# Binder substitutions against a Thermogemmatispora PepSY domain protein

The target was a PepSY domain-containing protein from Thermogemmatispora, possibly represented here by a single domain.

Target sequence: MPAQLASGSGAGTDGEKERQTGWAIPRRRQGVPAFTEEDVRAYLGEHPPLYTMFGAIPAVGSVRFLSSAEAASLLRQGRAGQALAALPPEQEQVCLVELLGPFQIHDPLRPLGRVAPIASRLYLVIDASNGALLTWAPVDR

The starting design, a 68-residue minibinder: MRYYISLIPLFKHKGVLSLFAQVVRESDDEPVRAVNVDAKIKKGETIVDVARRVRKELIKEGFLNPNQ

In silico complex, binder last:
Amino acid sequence: MPAQLASGSGAGTDGEKERQTGWAIPRRRQGVPAFTEEDVRAYLGEHPPLYTMFGAIPAVGSVRFLSSAEAASLLRQGRAGQALAALPPEQEQVCLVELLGPFQIHDPLRPLGRVAPIASRLYLVIDASNGALLTWAPVDR
Amino acid sequence: MRYYISLIPLFKHKGVLSLFAQVVRESDDEPVRAVNVDAKIKKGETIVDVARRVRKELIKEGFLNPNQ
């Protein structure tokens, strides 16, 4: 694991290069979690991910509040191992969301030499304390 | 070992584009490093323009140099 990136990911805010925060589940409660499953579902309905096929709003399959370690176990079971590389420390609480596809997702800077695969699900890992998206992974089967 | 940066814009909200960046090993397409980046969309920028700018910034910050 690159120590520089882990430091940058967790402490990467500075005034000149601070990432702008746009999409985040609003805080609705003191403490952790700072929001409920209903808040997550409502926010995703209003602000869905890009790249849904046919313009449809994706269905939310599950919303779970878990430790990062528990989320890693579920992500591995769901064949969403791509997200494991960016998970927060094991004891931090996250909100793991399953979105039901289909999704066609591709890197806009890397023109396809082949058709982008269709993902059947997306997993989102959201910080339970502030609603920020921490990482995500598509599952293409 | 050859690596590349994959950038996937996932959300756009209030003029901010949320992108998921990965360093990916070319041999098996395995991601070895990942970060979510929120970037303000500047006047006149397309999604491609924002992604290009974010990639430059990540390379400058050493994102392509994973520690194994």
């Amino acid at each position: 694991m690159p120590a520089q990136l882990a430091s940058g990911s967790g402490a990467g805010t500075d005034g000149e290069k601070e990432r702008q925060t746009g999409w985040a589940i609003p805080r609705r409660r003191q403490g952790v979690p700072a929001f409920t499953e209903e808040d997550v579902r409502a926010y995703l309905g209003e602000h869905p991910p890009l790249y849904t096929m046919f313009g449809a709003i994706p269905a939310v399959g599950s919303v779970r509040f878990l430790s990062s370690a528990e989320a890693a176990s579920l992500l591995r079971q769901g064949r969403a191992g791509q997200a494991l590389a960016a998970l927060p420390p094991e004891q931090e609480q996250v909100c793991l969301v399953e979105l039901l596809g289909p999704f066609q997702i591709h890197d806009p800077l890397r023109p396809l030499g082949r058709v982008a695969p269709i993902a059947s699900r997306l997993y989102l890992v959201i910080d339970a304390s502030n609603g920020a998206l921490l990482t995500w992974a598509p599952v293409d089967r | 070992m050859r690596y590349y940066i994959s950038l996937i814009p996932l959300f756009k909200h209030k003029g901010v584009l949320s992108l998921f960046a990965q360093v990916v090993r070319e041999s098996d397409d395995e991601p070895v490093r990942a970060v979510n980046v929120d970037a303000k969309i500047k006047k006149g920028e397309t999604i491609v323009d924002v992604a290009r700018r974010v990639r430059k910034e990540l390379i400058k910050e050493g994102f392509l140099n994973p520690n194994q």

The site combined strand residues of the target, including W23, L124 and W136, with L133 and the loops at H47 to Y51 and H106 to L109. The binder initially met it mainly through its first strand, while its helix rested against target L109. All structures and effects described here came from computation, and none was measured in an experiment.

## Trial 1: positions 7, 10 and 30

The variant with L to V at position 7, L to M at position 10 and E to Y at position 30 was predicted to bind better than the start, and became the working design. M10 kept the backbone hydrogen bond with target L50 and the packing on W136, but exchanged P49 for L133. V7 still bonded to target D107 through the backbone, and Y30 made no steady contact. Flexible methionine may have suited this hydrophobic patch, though no substitution was isolated.

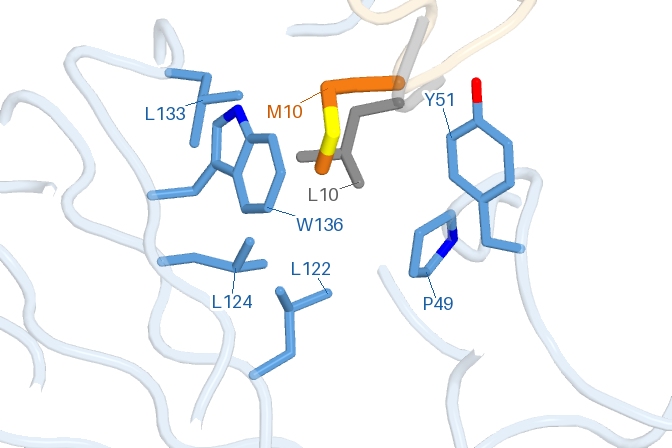
L to M at position 10 near target P49, L133 and W136, with the old side chain gray, the new one orange and target residues blue. In every panel, a dashed line is a polar contact in that particular model; the text goes by what most predictions agree on, which may be fewer bonds.

## Trial 2: positions 7, 8 and 10

With V to L at position 7, I to Q at position 8 and M to L at position 10, modelled binding dropped. Binder I8 had packed against target Y51, I105, D107 and W136, whereas Q8 retained only I105. L10 traded target L133 back for P49. A polar amide in a largely hydrophobic spot was a plausible cause, but the reversions may have contributed.

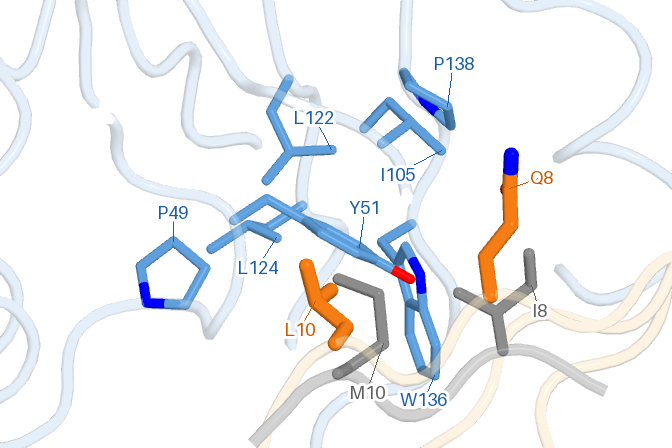
M to L at position 10 and I to Q at position 8, with target P49, Y51, I105 and W136.

## Trial 3: position 11

F to Y at position 11 was a large predicted loss for binding. The ring stayed against target W23, P48 and P49 but left L133 for Y51, and binder H13 lost its packing on target G22 and W23. The added hydroxyl found no hydrogen bond, which suggested a poor fit in this mostly nonpolar pocket.

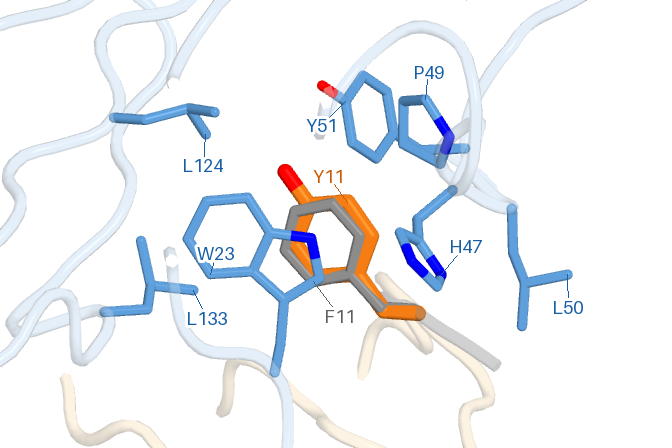
F to Y at position 11, with target W23, P49, Y51 and L133.

## Trial 4: positions 4, 5 and 9

The variant with Y to W at position 4, I to V at position 5 and P to R at position 9 was computed to be a far weaker binder. No reliable bound arrangement emerged. Binder P9 had packed on target P108 and formed a backbone hydrogen bond to Y51, so replacing its rigid ring with a long, charged chain was one possible cause.

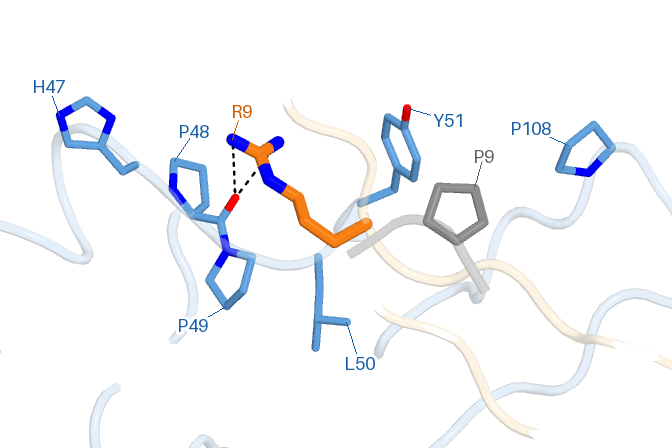
P to R at position 9, with target L50, Y51 and P108.

## Trial 5: position 11

F to W at position 11 was predicted to impair binding. W11 kept the phenylalanine's partners, added target H47 and L124, and hydrogen bonded to the backbone of H47 and P48. Binder H13 lost its packing on target W23, but the contacts did not clearly explain the decline.

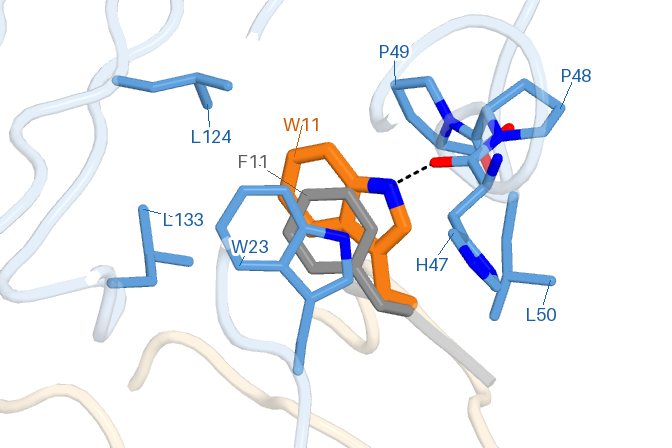
F to W at position 11, with target W23, H47, P48, L124 and L133.

## Trial 6: positions 10, 11 and 52

The variant with M to L at position 10, F to Y at position 11 and R to K at position 52 was predicted to bind worse than the working design. The binder shifted: Y11 lost target P48, P49 and L133, L10 lost W136, and K52 settled against L109. Tyrosine again appeared to sit poorly, although it was not the only change.

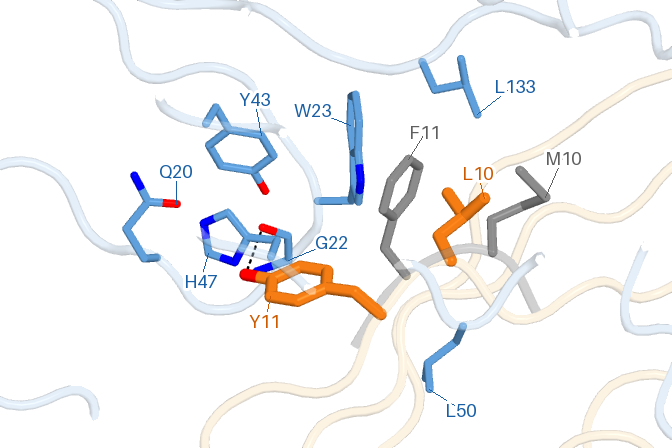
F to Y at position 11 and M to L at position 10, with target W23, H47, L50 and L133.

## Trial 7: positions 11 and 18

After F to W at position 11 and S to N at position 18, binding fell in the model. W11 again reached target L124 and bonded to the H47 backbone, while N18 lost the serine's hydrogen bond to the target W23 backbone. Tryptophan alone had also fared worse, so the asparagine's share was unclear.

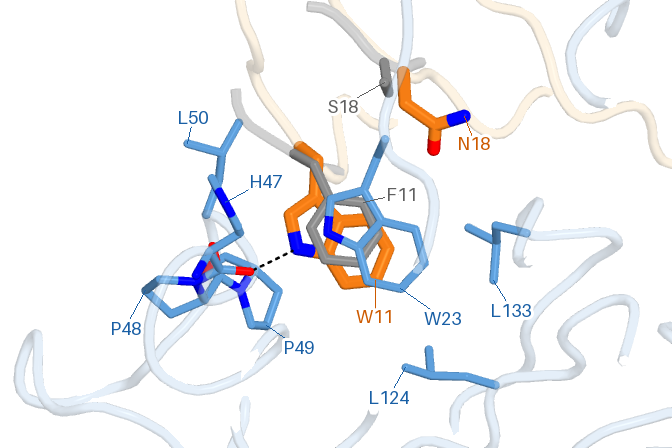
F to W at position 11 and S to N at position 18, with target W23, H47 and L124.

## Trial 8: positions 1, 11 and 20

M to Q at position 1, F to W at position 11 and F to L at position 20 together gave a predicted gain, and were carried forward. W11 now reached target W136 as well as L124, and binder A34 gained a backbone hydrogen bond with target Q82. L20 kept target W136 but released T135, and Q1 made no steady contact. The smaller leucine may have helped accommodate the tryptophan, though this pairing was never tested separately.

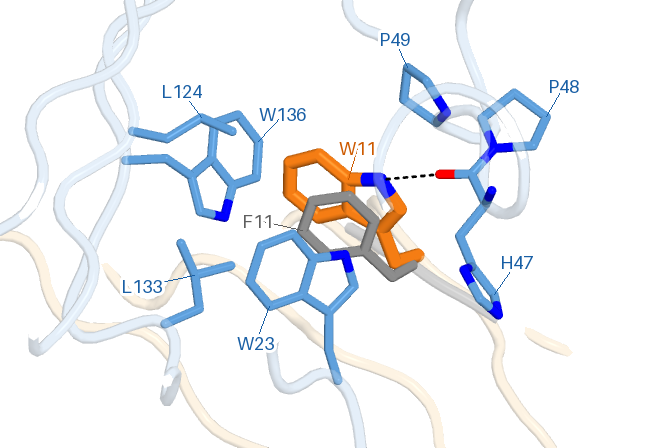
F to W at position 11, with target W23, H47, L124, L133 and W136.

## Trial 9: position 56

K to S at position 56 made a stronger predicted binder, which became the working design. Neither residue at this helix position touched the target steadily, so the contacts offered no explanation.

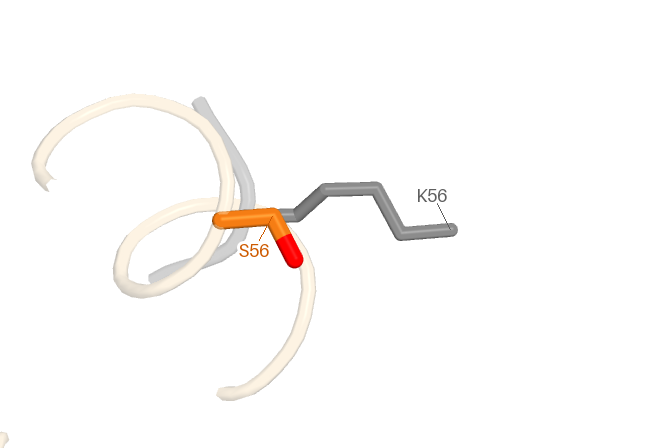
K to S at position 56, with no target residue close enough to draw.

## Trial 10: position 29

D to P at position 29 was predicted to impair binding severely. The aspartate had only grazed target R114, yet the binder shifted, losing the bond from its A34 to target Q82 and the packing of its W11 on target W136. Proline lacks a backbone NH and may have distorted the third strand.

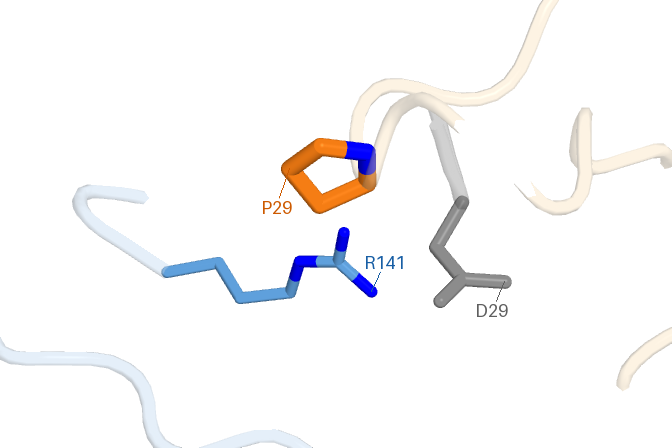
D to P at position 29 near target R141, with the old binder laid onto the new pose.

## Trial 11: positions 18 and 52

The variant with S to N at position 18 and R to A at position 52 was predicted to bind better, and replaced the working design. Old and new residues alike only brushed the target, at W23 and L109 respectively. The binder repositioned, bringing its I8 against target Y51, P9 against L50 and M10 against L133, while its S6 lost a hydrogen bond to target D107. The benefit therefore seemed indirect, and could not be assigned to either substitution.

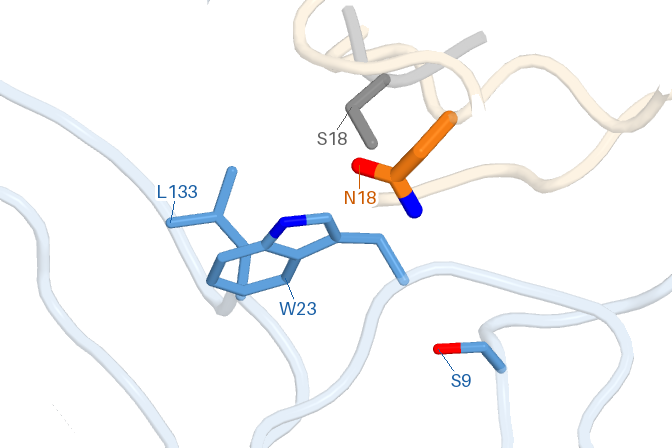
S to N at position 18, with target S9, W23 and L133.

## Trial 12: positions 12, 34 and 61

With K to M at position 12, A to L at position 34 and E to I at position 61, modelled binding dropped sharply. M12 packed on target L50, L34 lay against Q82 where alanine had met T135, and I61 stayed clear. The binder moved, and its I8 lost target Y51 and D107. Extra bulk at position 34 or loss of the lysine could have been responsible.

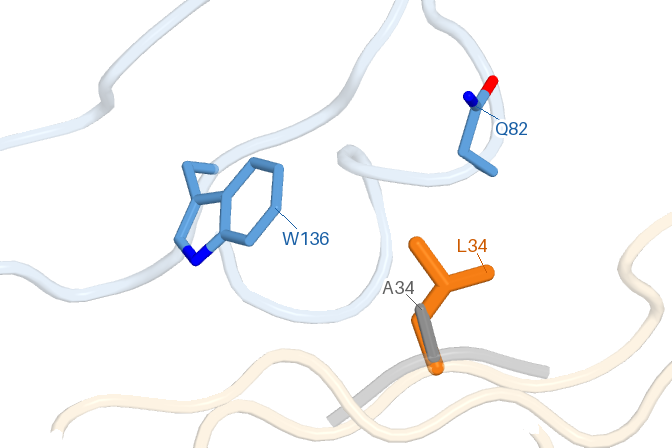
A to L at position 34 near target Q82 and W136, with the old binder laid onto the new pose.

## Trial 13: positions 9, 47 and 58

P to K at position 9, I to Y at position 47 and L to I at position 58 amounted to a large predicted loss. The complex could not be modelled with confidence. Binder P9 and I47 had both packed on target L50, and P9 also on P108. Longer, more polar replacements may have spoiled that fit.

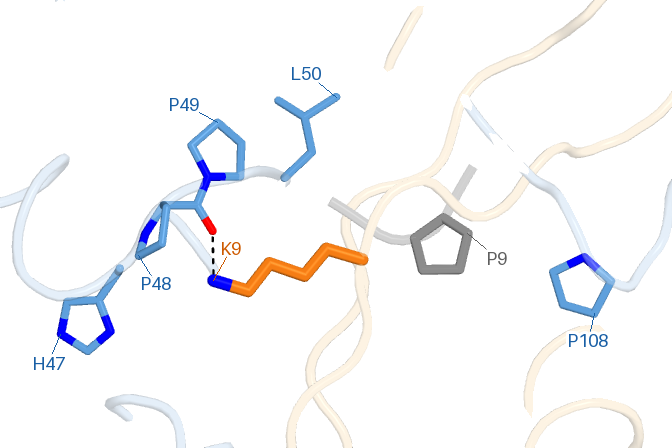
P to K at position 9, with target P49, L50 and P108.

## Trial 14: positions 8, 34 and 54

The variant with I to T at position 8, A to S at position 34 and V to E at position 54 was a far weaker binder by prediction. As the binder shifted, T8 kept target W136 and gained I105 but lost Y51 and D107, and S34 left T135. E54 made no steady contact. Each substitution put a polar group in place of a hydrophobic one, which might have harmed either the interface or the fold.

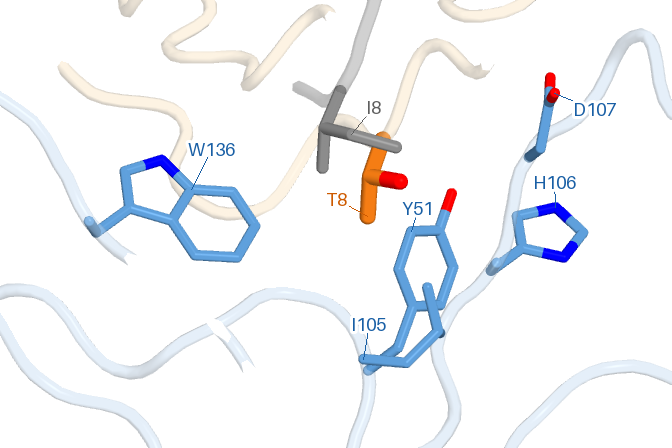
I to T at position 8, with target Y51, I105, D107 and W136.

## Trial 15: position 66

P to I at position 66 was predicted to make little difference, and was not kept. Neither residue in this loop had a steady target partner.

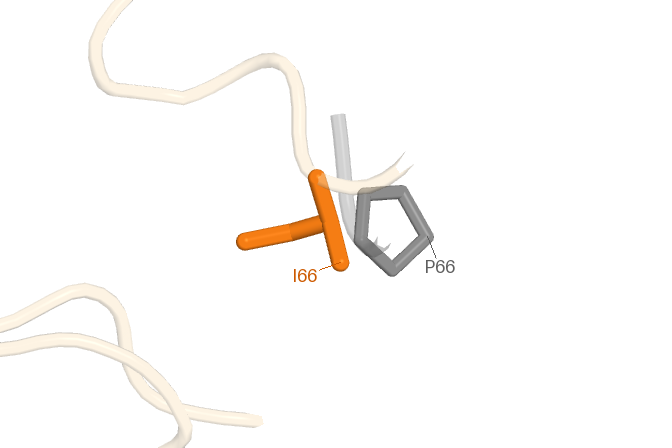
P to I at position 66, with no target residue close enough to draw.

## Trial 16: positions 4, 16 and 22

The variant with Y to W at position 4, V to P at position 16 and Q to E at position 22 was predicted to bind far worse. W4 gained target R114, and E22 gained a hydrogen bond to Q82 and a salt bridge with R141. However, the binder shifted, separating its P9 from target L50 and its W11 from target H47. P16 hardly met the target but may have disrupted its own strand.

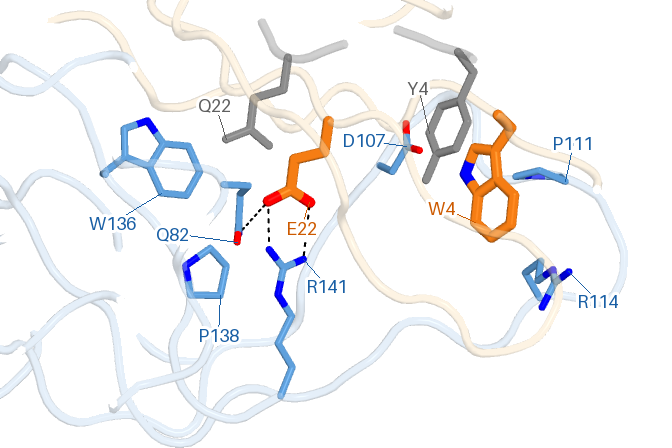
Q to E at position 22 and Y to W at position 4, with target Q82, R114 and R141.

## Trial 17: position 12

With K to A at position 12, binding fell steeply in the model. The lysine had only skimmed target H47 and L50, but without it binder I8 and M10 lost target Y51, and binder P9 lost target L50. It may have helped seat the first strand, although its own contacts did not explain so large an effect.

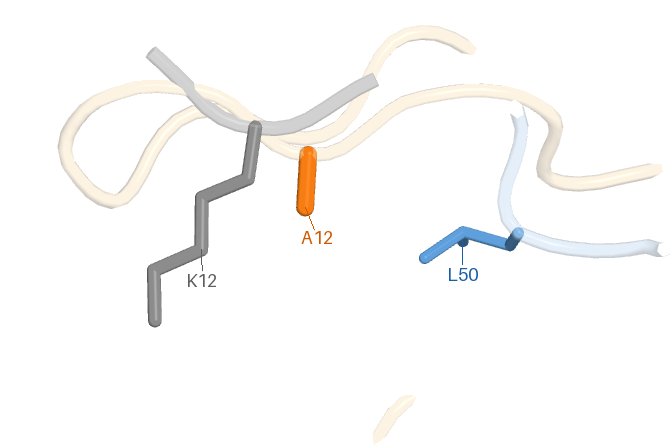
K to A at position 12, with target L50.

## Trial 18: position 23

V to A at position 23 was about neutral for predicted binding, and was not kept. Neither side chain made steady contact with the target.

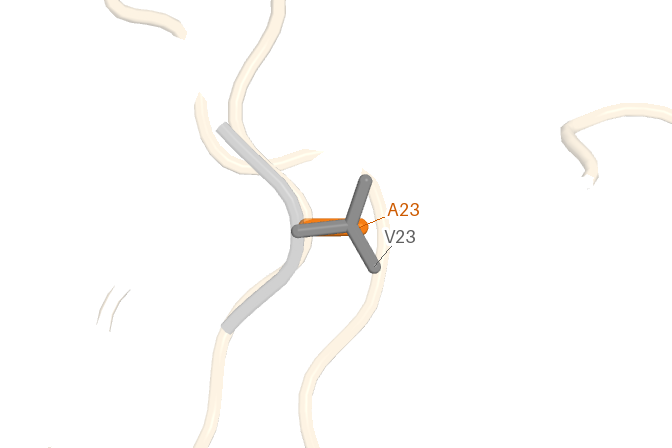
V to A at position 23, with no target residue close enough to draw.

## The best design and what the predictions favored

The best design came from trial 11 and included the substitutions kept in trials 1, 8 and 9. It was predicted to bind far better than the start, with a confidently modelled interface.

Final sequence: QRYYISVIPMWKHKGVLNLLAQVVRESDDYPVRAVNVDAKIKKGETIVDVAARVRSELIKEGFLNPNQ

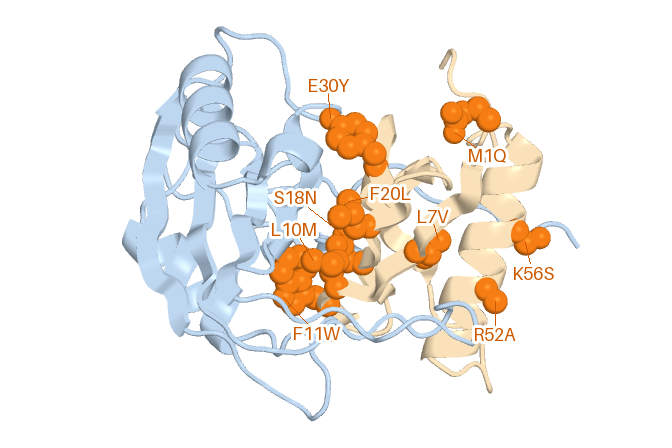
The final complex, with the target pale blue, the binder pale orange and side chains that differ from the start as orange spheres.

The predictions favored a hydrophobic first strand at binder positions 8 to 11. Isoleucine at 8 covered target Y51, D107 and W136, and proline at 9 fitted against L50 and P108. Methionine at 10 bonded to the target L50 backbone while packing on Y51, L133 and W136. Position 11 placed an aromatic ring against target L44, H47, Y51, L124 and L133, but tryptophan came out ahead of phenylalanine only alongside binder Q1 and L20.

Around this core, binder L20 and the small A34 met target T135, and binder Y30 and P31 met target Q82. The binder's helix set I47 against target L50, V48 against P108, and A51 and R55 against L109.

The clearest changes to avoid, each disfavored on its own, were tyrosine at binder position 11, alanine in place of lysine at 12 and proline at 29. Polar residues at 8, long basic residues at 9 and proline at 16 were disfavored only in combinations. Overall, the predictions favored keeping the first strand's hydrophobic packing intact over adding contacts at the edge of the site.